# A nanobody against a helical face of a tautomerase-family protein

An arginine projects from a helix of this tautomerase enzyme family protein, flanked on neighbouring turns by an aspartate and a glutamate. The binder facing it is a 113-residue nanobody, numbered sequentially rather than by an antibody scheme. All structures and binding effects here come from calculation, not experiment.

Target: MPVVRISIRKDLKRETKLAISDAVHRALVEEFKIPDADFWHIIDEVEPGNIIFPKEYLGVQHGENLTIVNICAAAGRTPEIKRNLFKAIHRYATANQTEVPGNDICVFLQENNGLTDYSWGNGEVQLPPHLLAKLKEMEAAK

Starting nanobody: QVQLQESGGGLVQAGGSLRLSCAASGNLSSISRVGWYRQAPGKEREFVAAIYSDGDARYADSVKGRFTISRDNAKNTVYLQMNSLKPEDTAVYYCASGLQVYWGQGTQVTVSS

In silico complex, binder last:
Amino acid sequence: MPVVRISIRKDLKRETKLAISDAVHRALVEEFKIPDADFWHIIDEVEPGNIIFPKEYLGVQHGENLTIVNICAAAGRTPEIKRNLFKAIHRYATANQTEVPGNDICVFLQENNGLTDYSWGNGEVQLPPHLLAKLKEMEAAK
Amino acid sequence: QVQLQESGGGLVQAGGSLRLSCAASGNLSSISRVGWYRQAPGKEREFVAAIYSDGDARYADSVKGRFTISRDNAKNTVYLQMNSLKPEDTAVYYCASGLQVYWGQGTQVTVSS
């Protein structure tokens, strides 16, 4: 169920963009234990100059190929699991392309309740069976 | 753009073996992930196996221990070795690059009882 948005310079190689997309999914499967078939990726190709960021931020030096990865996922994972996700994204993305160095891969995690915060179409909330049981528990506690 | 072409499908008896090939028209070494998927009549496509550029492989539970995915970058080919085939494995098999971005044409596998 995670939704991934990758904002990346348009003029980078398509293979670079796909390699970063693959790395994020691989890290999510490995660390967040999502199914292999559960991927929702948007690759936003941004004109050079339209990703605007500080050259240095909190001790991190940024270059021209800065890439932003936004991940919308259900809450409830520990800080350790989230840190391992960031490390895995860094490891897999830097292993499979060279245009975006690891100091230019920024990852932001946006959490929701994972139950009522998704609509997969038709103006409705759809849930897999195991999450439906969790929603019933949450509604009973109301 | 990499194009993918499946081959190696056919008719095989239950308990038999078959090896599928996914030939890439471009440089396979530049593809971080290649996956195999299958679709039986009246069903949705389902995940079978995937292989990453570092050789790490993933399998659907229904095929673990029977199927082996492998990657030969020198031949620009990904293989799916299918052993101990069952009638339930009957489907059109597709290879795909990335997260299902580029698809092959498909190859039919038919397992008779």

The arginine is target R26. Its helix also carries E15, L18, A19, S21, D22, H25, V29 and E30. Nearby are N96 on another helix, D36, A37 and F39 in a loop, and H41 on a strand. Each candidate makes one or two replacements in the parent, the best design so far.

## CDR3 and CDR1 along the D22 helix

The first candidate is G98H in CDR3, where the glycine only grazes target D22. The result is a predicted gain, and H98 enters the parent. The histidine hydrogen-bonds to target E15 and D22 and rests against L18, while binder R33 gains a salt bridge to target D36 and binder V101 reaches L18. A polar ring plausibly suits this spot because it offers both a flat face for the leucine and hydrogen bonds for the acids.

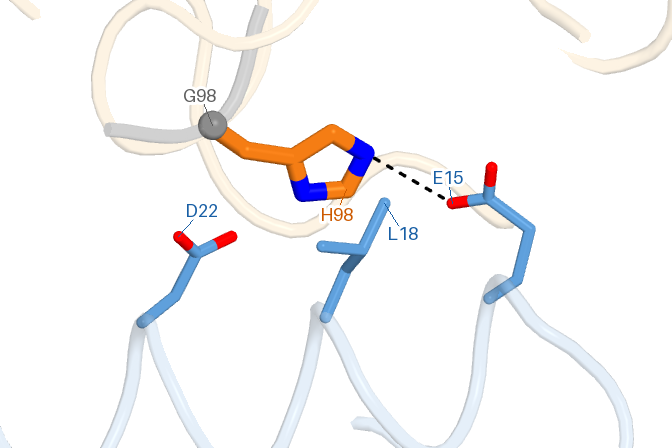
G98H beside target E15, L18 and D22, with the old residue gray, the new one orange and the target's residues blue. Each close-up shows one of several predicted models, with close polar atoms joined by dashes; a bond that most other predictions lack is treated as absent in the text.

S53G removes a CDR2 hydroxyl that bonds to target N96, and H98P replaces the histidine bonded to E15 and D22. Predicted affinity is far lower, so the parent stands. P98 still touches L18 and D22 but bonds to neither, G53 has no steady contact, and binder S32 loses its hydrogen bond to D22. The missing bonds are a likely cause, although the two replacements cannot be separated.

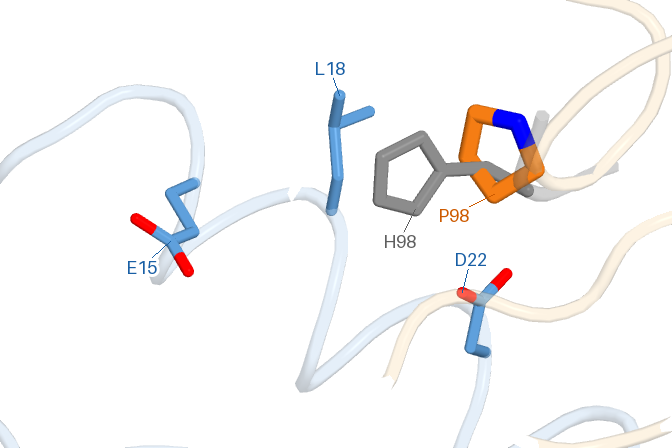
H98P with target E15, L18 and D22.

S29F puts an aromatic ring at a CDR1 position with no steady target contact. Predicted affinity is essentially unchanged, and the serine stays. The phenylalanine finds no partner either, so its extra surface presumably has nothing to contribute.

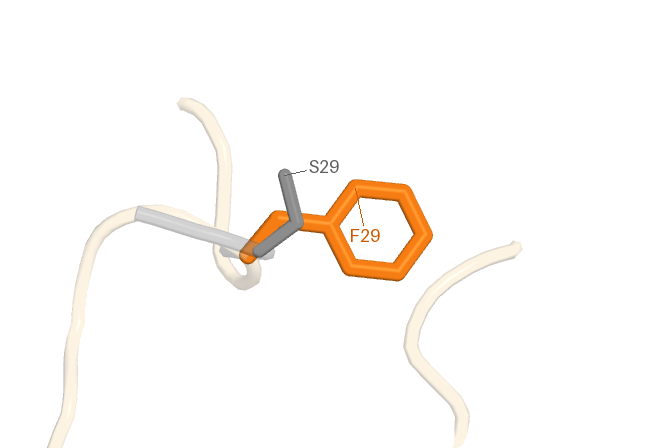
S29F, with no target residue near enough to draw.

## CDR2 at R26 and CDR3 at F39

Y52Q and D54E alter two CDR2 neighbours of target R26: the tyrosine lies against it and the aspartate forms a salt bridge with it. A large predicted loss follows, and neither is kept. Q52 still touches R26 and E54 still pairs with it, so the contacts alone do not explain the drop. An aromatic face may support the arginine better than a flexible amide, or the longer acid may fit less well.

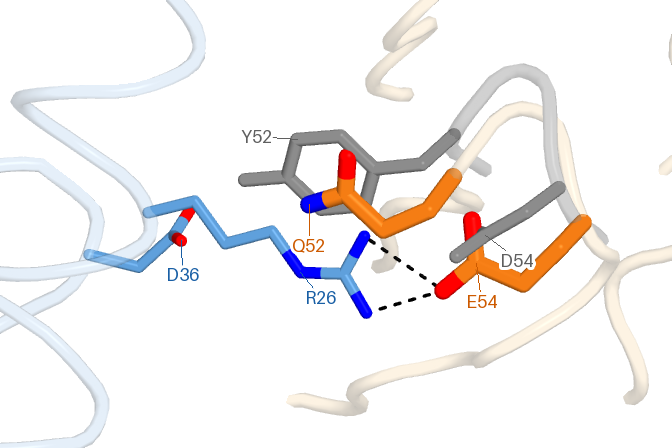
Y52Q and D54E near target R26 and D36.

The next candidate combines D54N, at the same salt bridge, with L99E in CDR3, where leucine nestles against target H25, F39 and H41. Predicted affinity falls sharply and the pair is dropped. The nanobody shifts on the target: N54 bonds to N96 instead of R26, and E99 leaves the aromatic patch for L18 and a salt bridge with R14. These new polar contacts apparently cannot repay the loss of the original ones.

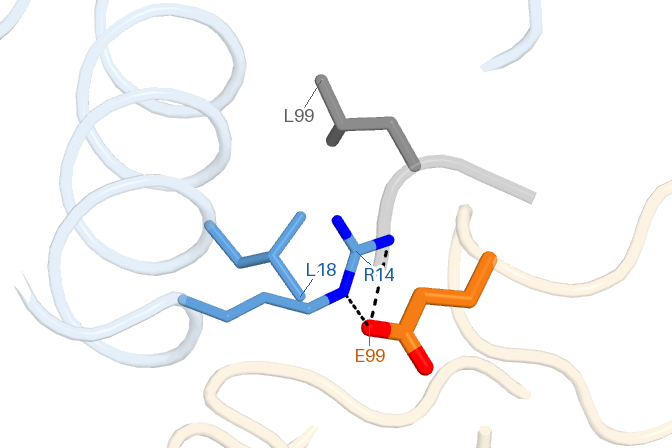
L99E with target R14 and L18, the old binder laid onto the new pose.

D56N neutralizes the other CDR2 aspartate that forms a salt bridge with target R26. There is no appreciable predicted change, and the parent keeps D56. The asparagine only brushes R26, but binder R58, whose positive charge sits close to R26 in the parent, loses that proximity and touches V29. The bridge may be worth little, or relief of the repulsion may offset its loss.

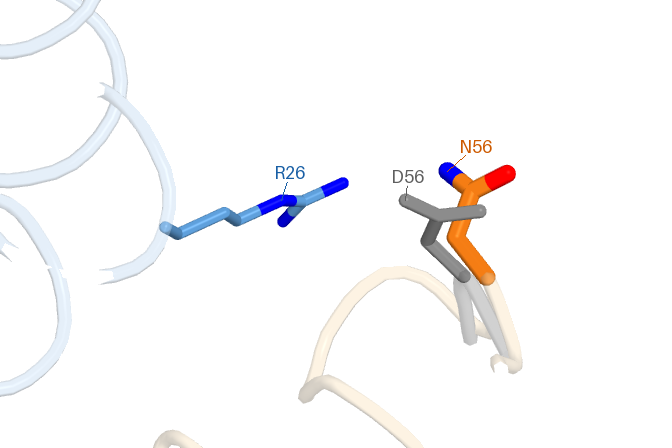
D56N beside target R26.

R58N removes that positive charge near target R26, while L99W enlarges the leucine against H25, F39 and H41. This candidate is discarded with a large predicted loss. It has no reliable modelled placement, so new contacts cannot be read. Tryptophan may be too bulky for the patch, but the change at 58 could also contribute.

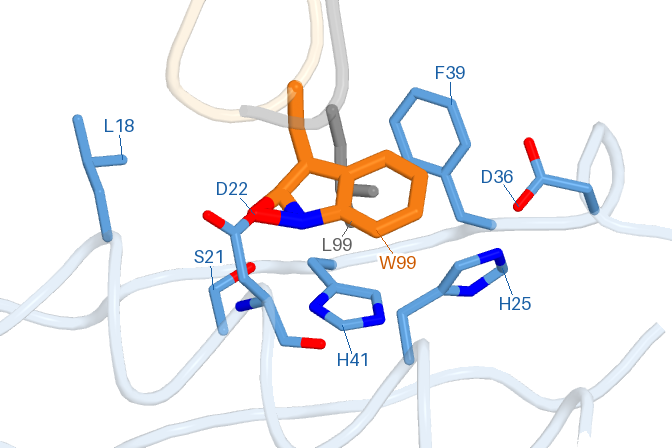
L99W among target L18, D22, H25, F39 and H41.

## Around D22 and N96

In CDR1, S32L replaces a serine that hydrogen-bonds to target D22 and sits against A19 and N96. Predicted affinity is much lower, and S32 remains. The binding arrangement becomes uncertain. Leucine cannot make the hydrogen bond and probably needs more room than this spot allows.

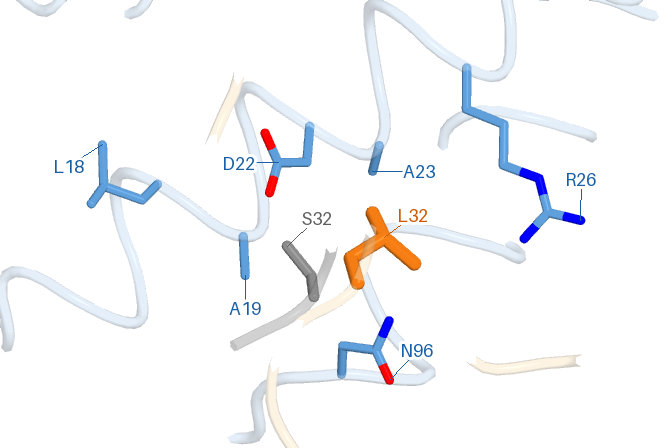
S32L with target A19, D22, R26 and N96.

H98R exchanges the histidine that touches target L18 and bonds to E15 and D22 for a long cation. The predicted loss is large, and the histidine stays. No dependable pose emerges, even though arginine would seem to complement the two acids. The position may need a compact ring more than a positive charge.

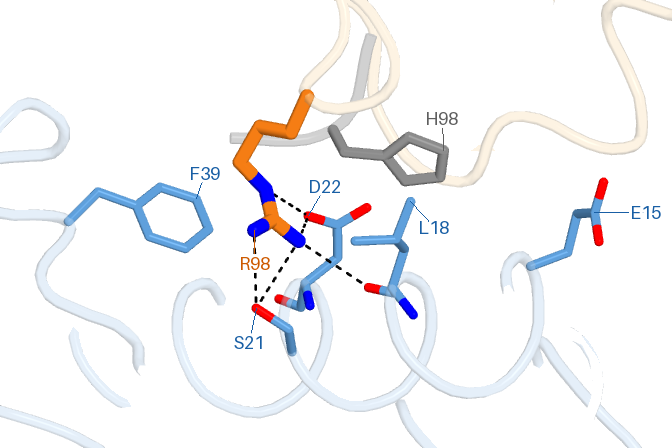
H98R near target E15, L18 and D22.

L99H changes only the leucine against target H25, F39 and H41. It brings a plain predicted loss and is not adopted. The pose shifts, with H99 keeping F39 but trading H25 and H41 for L18 and a hydrogen bond to S21. Binder D56 also ends up near the like charge of target E30. A nonpolar side chain seems to seat CDR3 on the aromatic patch better than a polar ring does.

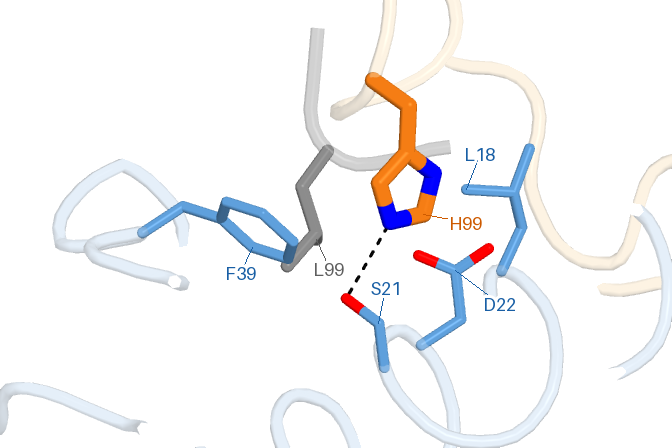
L99H with target L18, S21, D22 and F39, the old binder laid onto the new pose.

S53I replaces the CDR2 serine bonded to target N96 with a branched hydrocarbon. Predicted affinity holds about level, and the serine is retained. I53 makes only glancing contact with N96, which suggests that the hydrogen bond contributes little.

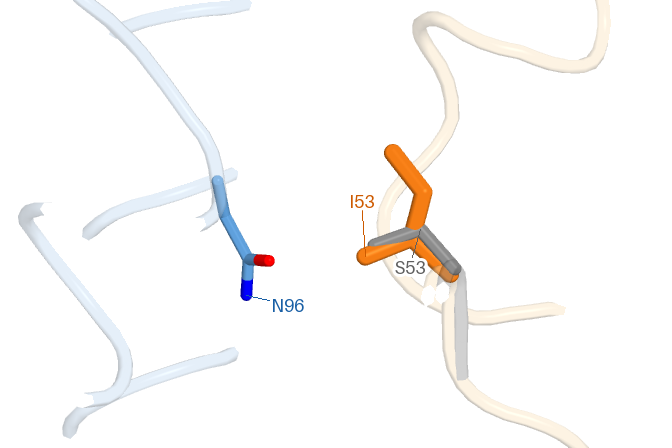
S53I beside target N96.

## The E30 end of the helix and the adjoining loop

S32T adds a methyl group to the serine at target A19, D22 and N96, and R58Y replaces the arginine near target R26. Together they give a predicted gain, and both pass into the parent. T32 preserves the serine's contacts, including the bond to D22. Y58 hydrogen-bonds to R26 and E30 and lies against V29 and E30. Exchanging repulsion for hydrogen bonds is an attractive explanation, but neither replacement is tested alone.

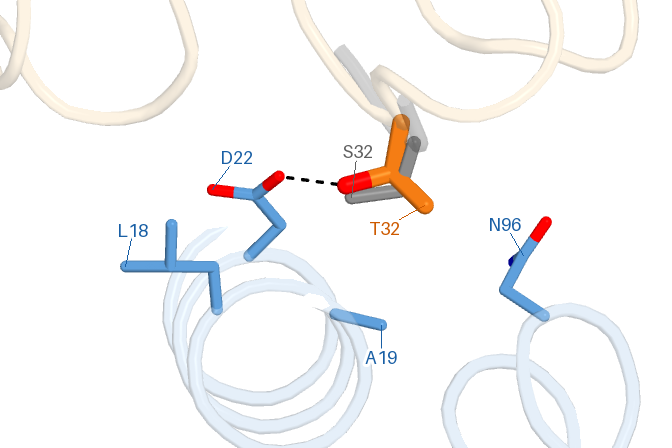
S32T with target L18, A19, D22 and N96.

Q100T shortens a CDR3 glutamine that leans on target F39. Predicted affinity is higher, and the parent takes up T100. The threonine has no steady target contact, though binder R33 gains a backbone hydrogen bond with target D22. The effect may be indirect, with the β-branched residue helping the loops settle, but the contacts do not establish this.

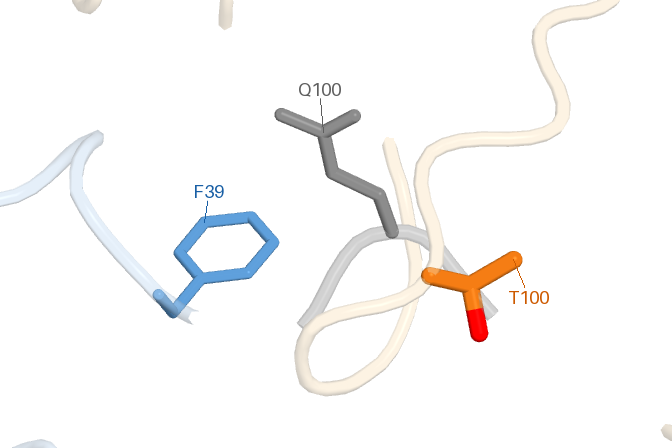
Q100T near target F39.

## Both ends of the site

Y52W enlarges the ring against target R26, and D56Y replaces an aspartate paired with that arginine. The outcome is a large predicted loss, leaving the parent as it is. W52 touches D22 as well as R26, while Y56 scarcely reaches R26. Binder Y58 loses its hydrogen bond to R26, and binder R33 loses its hold on D22. Since D56N gave up the same salt bridge without a net cost, crowding by the larger rings is a plausible cause.

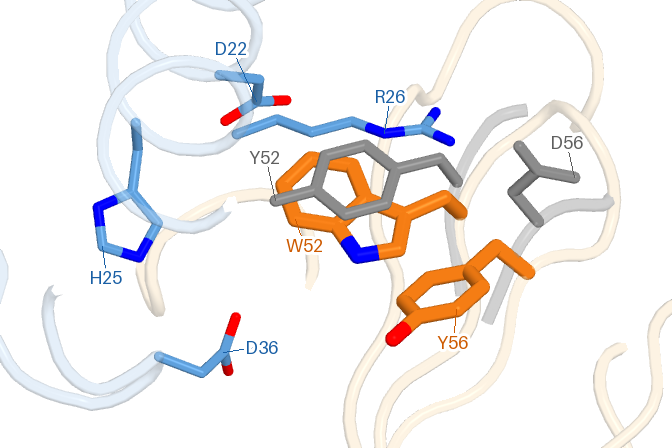
Y52W and D56Y with target D22, H25, R26 and D36.

D54Q removes a charge paired with target R26, and L99R brings a charge to the leucine's place at H25, F39 and H41. Predicted affinity drops steeply, and both are set aside. The model cannot place this nanobody with confidence. A lost salt bridge and a long cation on the aromatic patch could each be responsible.

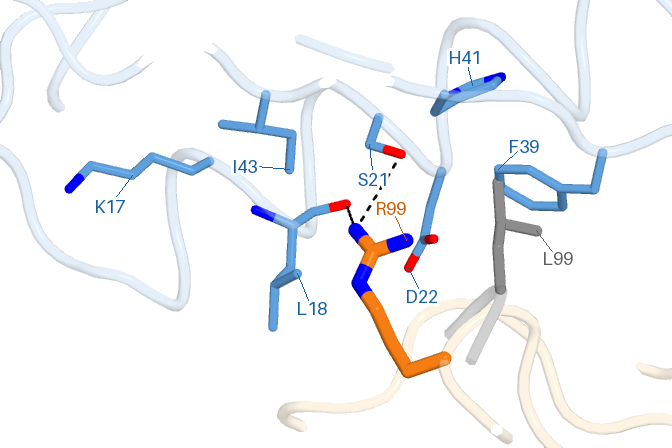
L99R among target L18, S21, D22, F39 and H41.

S30Y enlarges a CDR1 serine that just skims target E15, while Y58E replaces the tyrosine bonded to target R26 and E30. The parent is kept, as the predicted loss is large. The pose is too uncertain to show new contacts. Glutamate at 58 might attract R26 but could be repelled by E30, and the part played by Y30 is unknown.

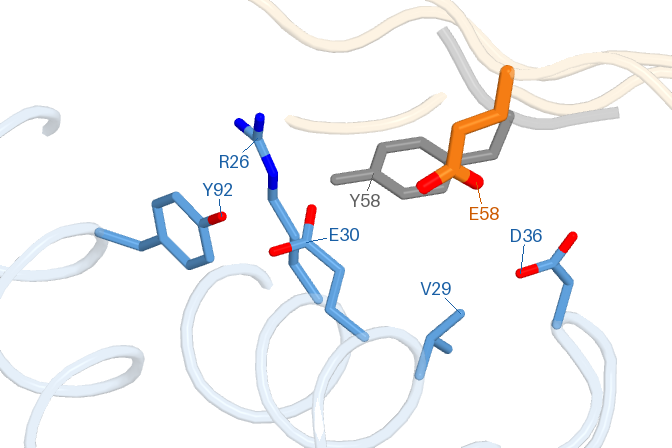
Y58E near target R26, V29 and E30.

Y52I and L99V put β-branched side chains in place of the tyrosine on target R26 and the leucine on H25, F39 and H41. Predicted affinity is far lower, and neither carries forward. No trustworthy arrangement is found. Both new residues are hydrophobic, so shape probably matters too: isoleucine lacks a flat face, and valine has less reach.

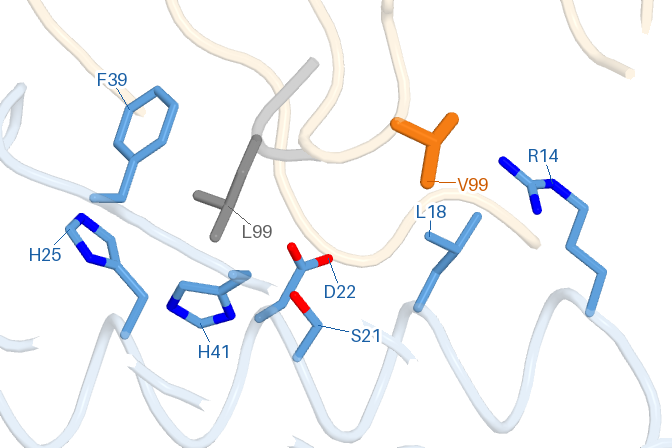
L99V with target H25, F39 and H41, the variant laid onto the earlier design's pose.

Y58R and H98G restore two starting residues, replacing the tyrosine bonded to target R26 and E30 and the histidine at L18 and D22. A large predicted loss results, and the parent is unchanged. The model finds no convincing pose. This agrees with the earlier gains involving these positions and suggests that T32 and T100 cannot make up for the two reversions.

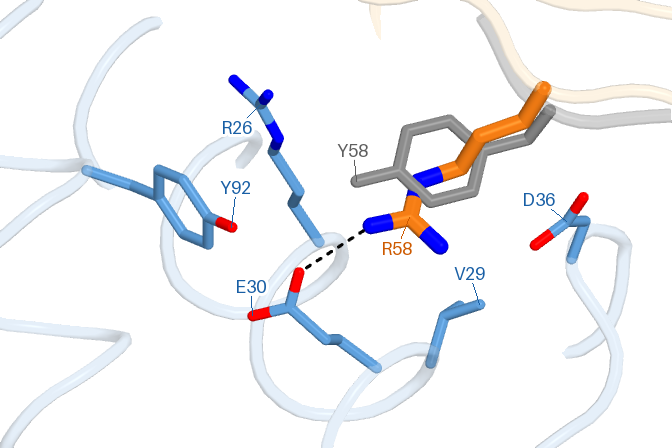
Y58R near target R26, V29, E30 and D36.

## The assembled interface

The best design carries S32T, R58Y, G98H and Q100T. Its predicted affinity is far higher than that of the starting nanobody, and its interface is modelled with confidence.

Final nanobody: QVQLQESGGGLVQAGGSLRLSCAASGNLSSITRVGWYRQAPGKEREFVAAIYSDGDAYYADSVKGRFTISRDNAKNTVYLQMNSLKPEDTAVYYCASHLTVYWGQGTQVTVSS

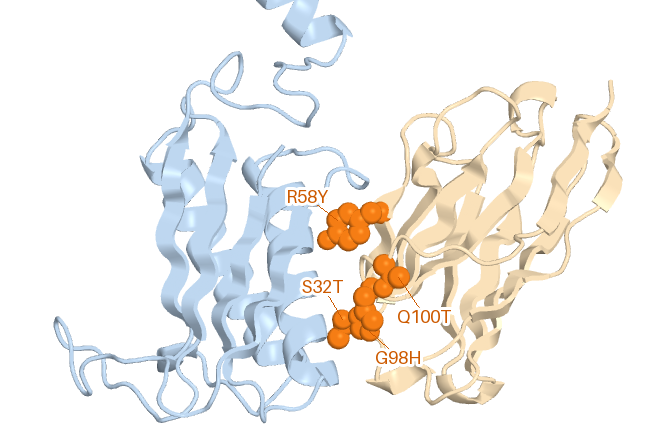
The final complex, with the target pale blue, the binder pale orange and the side chains that differ from the start as orange spheres.

Around target D22, the predictions favor compact hydrogen-bonding side chains: histidine at binder 98, which also covers L18, and a small hydroxyl residue at 32, supported by the backbone bond involving binder R33. Arginine at 98 and leucine at 32 each bring a large predicted loss. On the target's H25, F39 and H41 patch, leucine at 99 fares best. Histidine is less favorable there, and charged, larger or smaller residues all lose, though only in paired replacements.

Around target R26, the favored arrangement is tyrosine at 52, aspartate at 54 and a neutral tyrosine at 58 that bonds to both R26 and E30. This evidence also comes from pairs, and it argues against added bulk in CDR2 or a charge at 58. Binder F47 completes the interface against target D36 and A37. Positions 29, 53 and 56 tolerate the single replacements tried, and threonine is preferred to glutamine at 100 despite making no steady contact. Overall, the predictions favor side chains that fit the helix closely and keep L99 on the aromatic patch, over extra size or charge.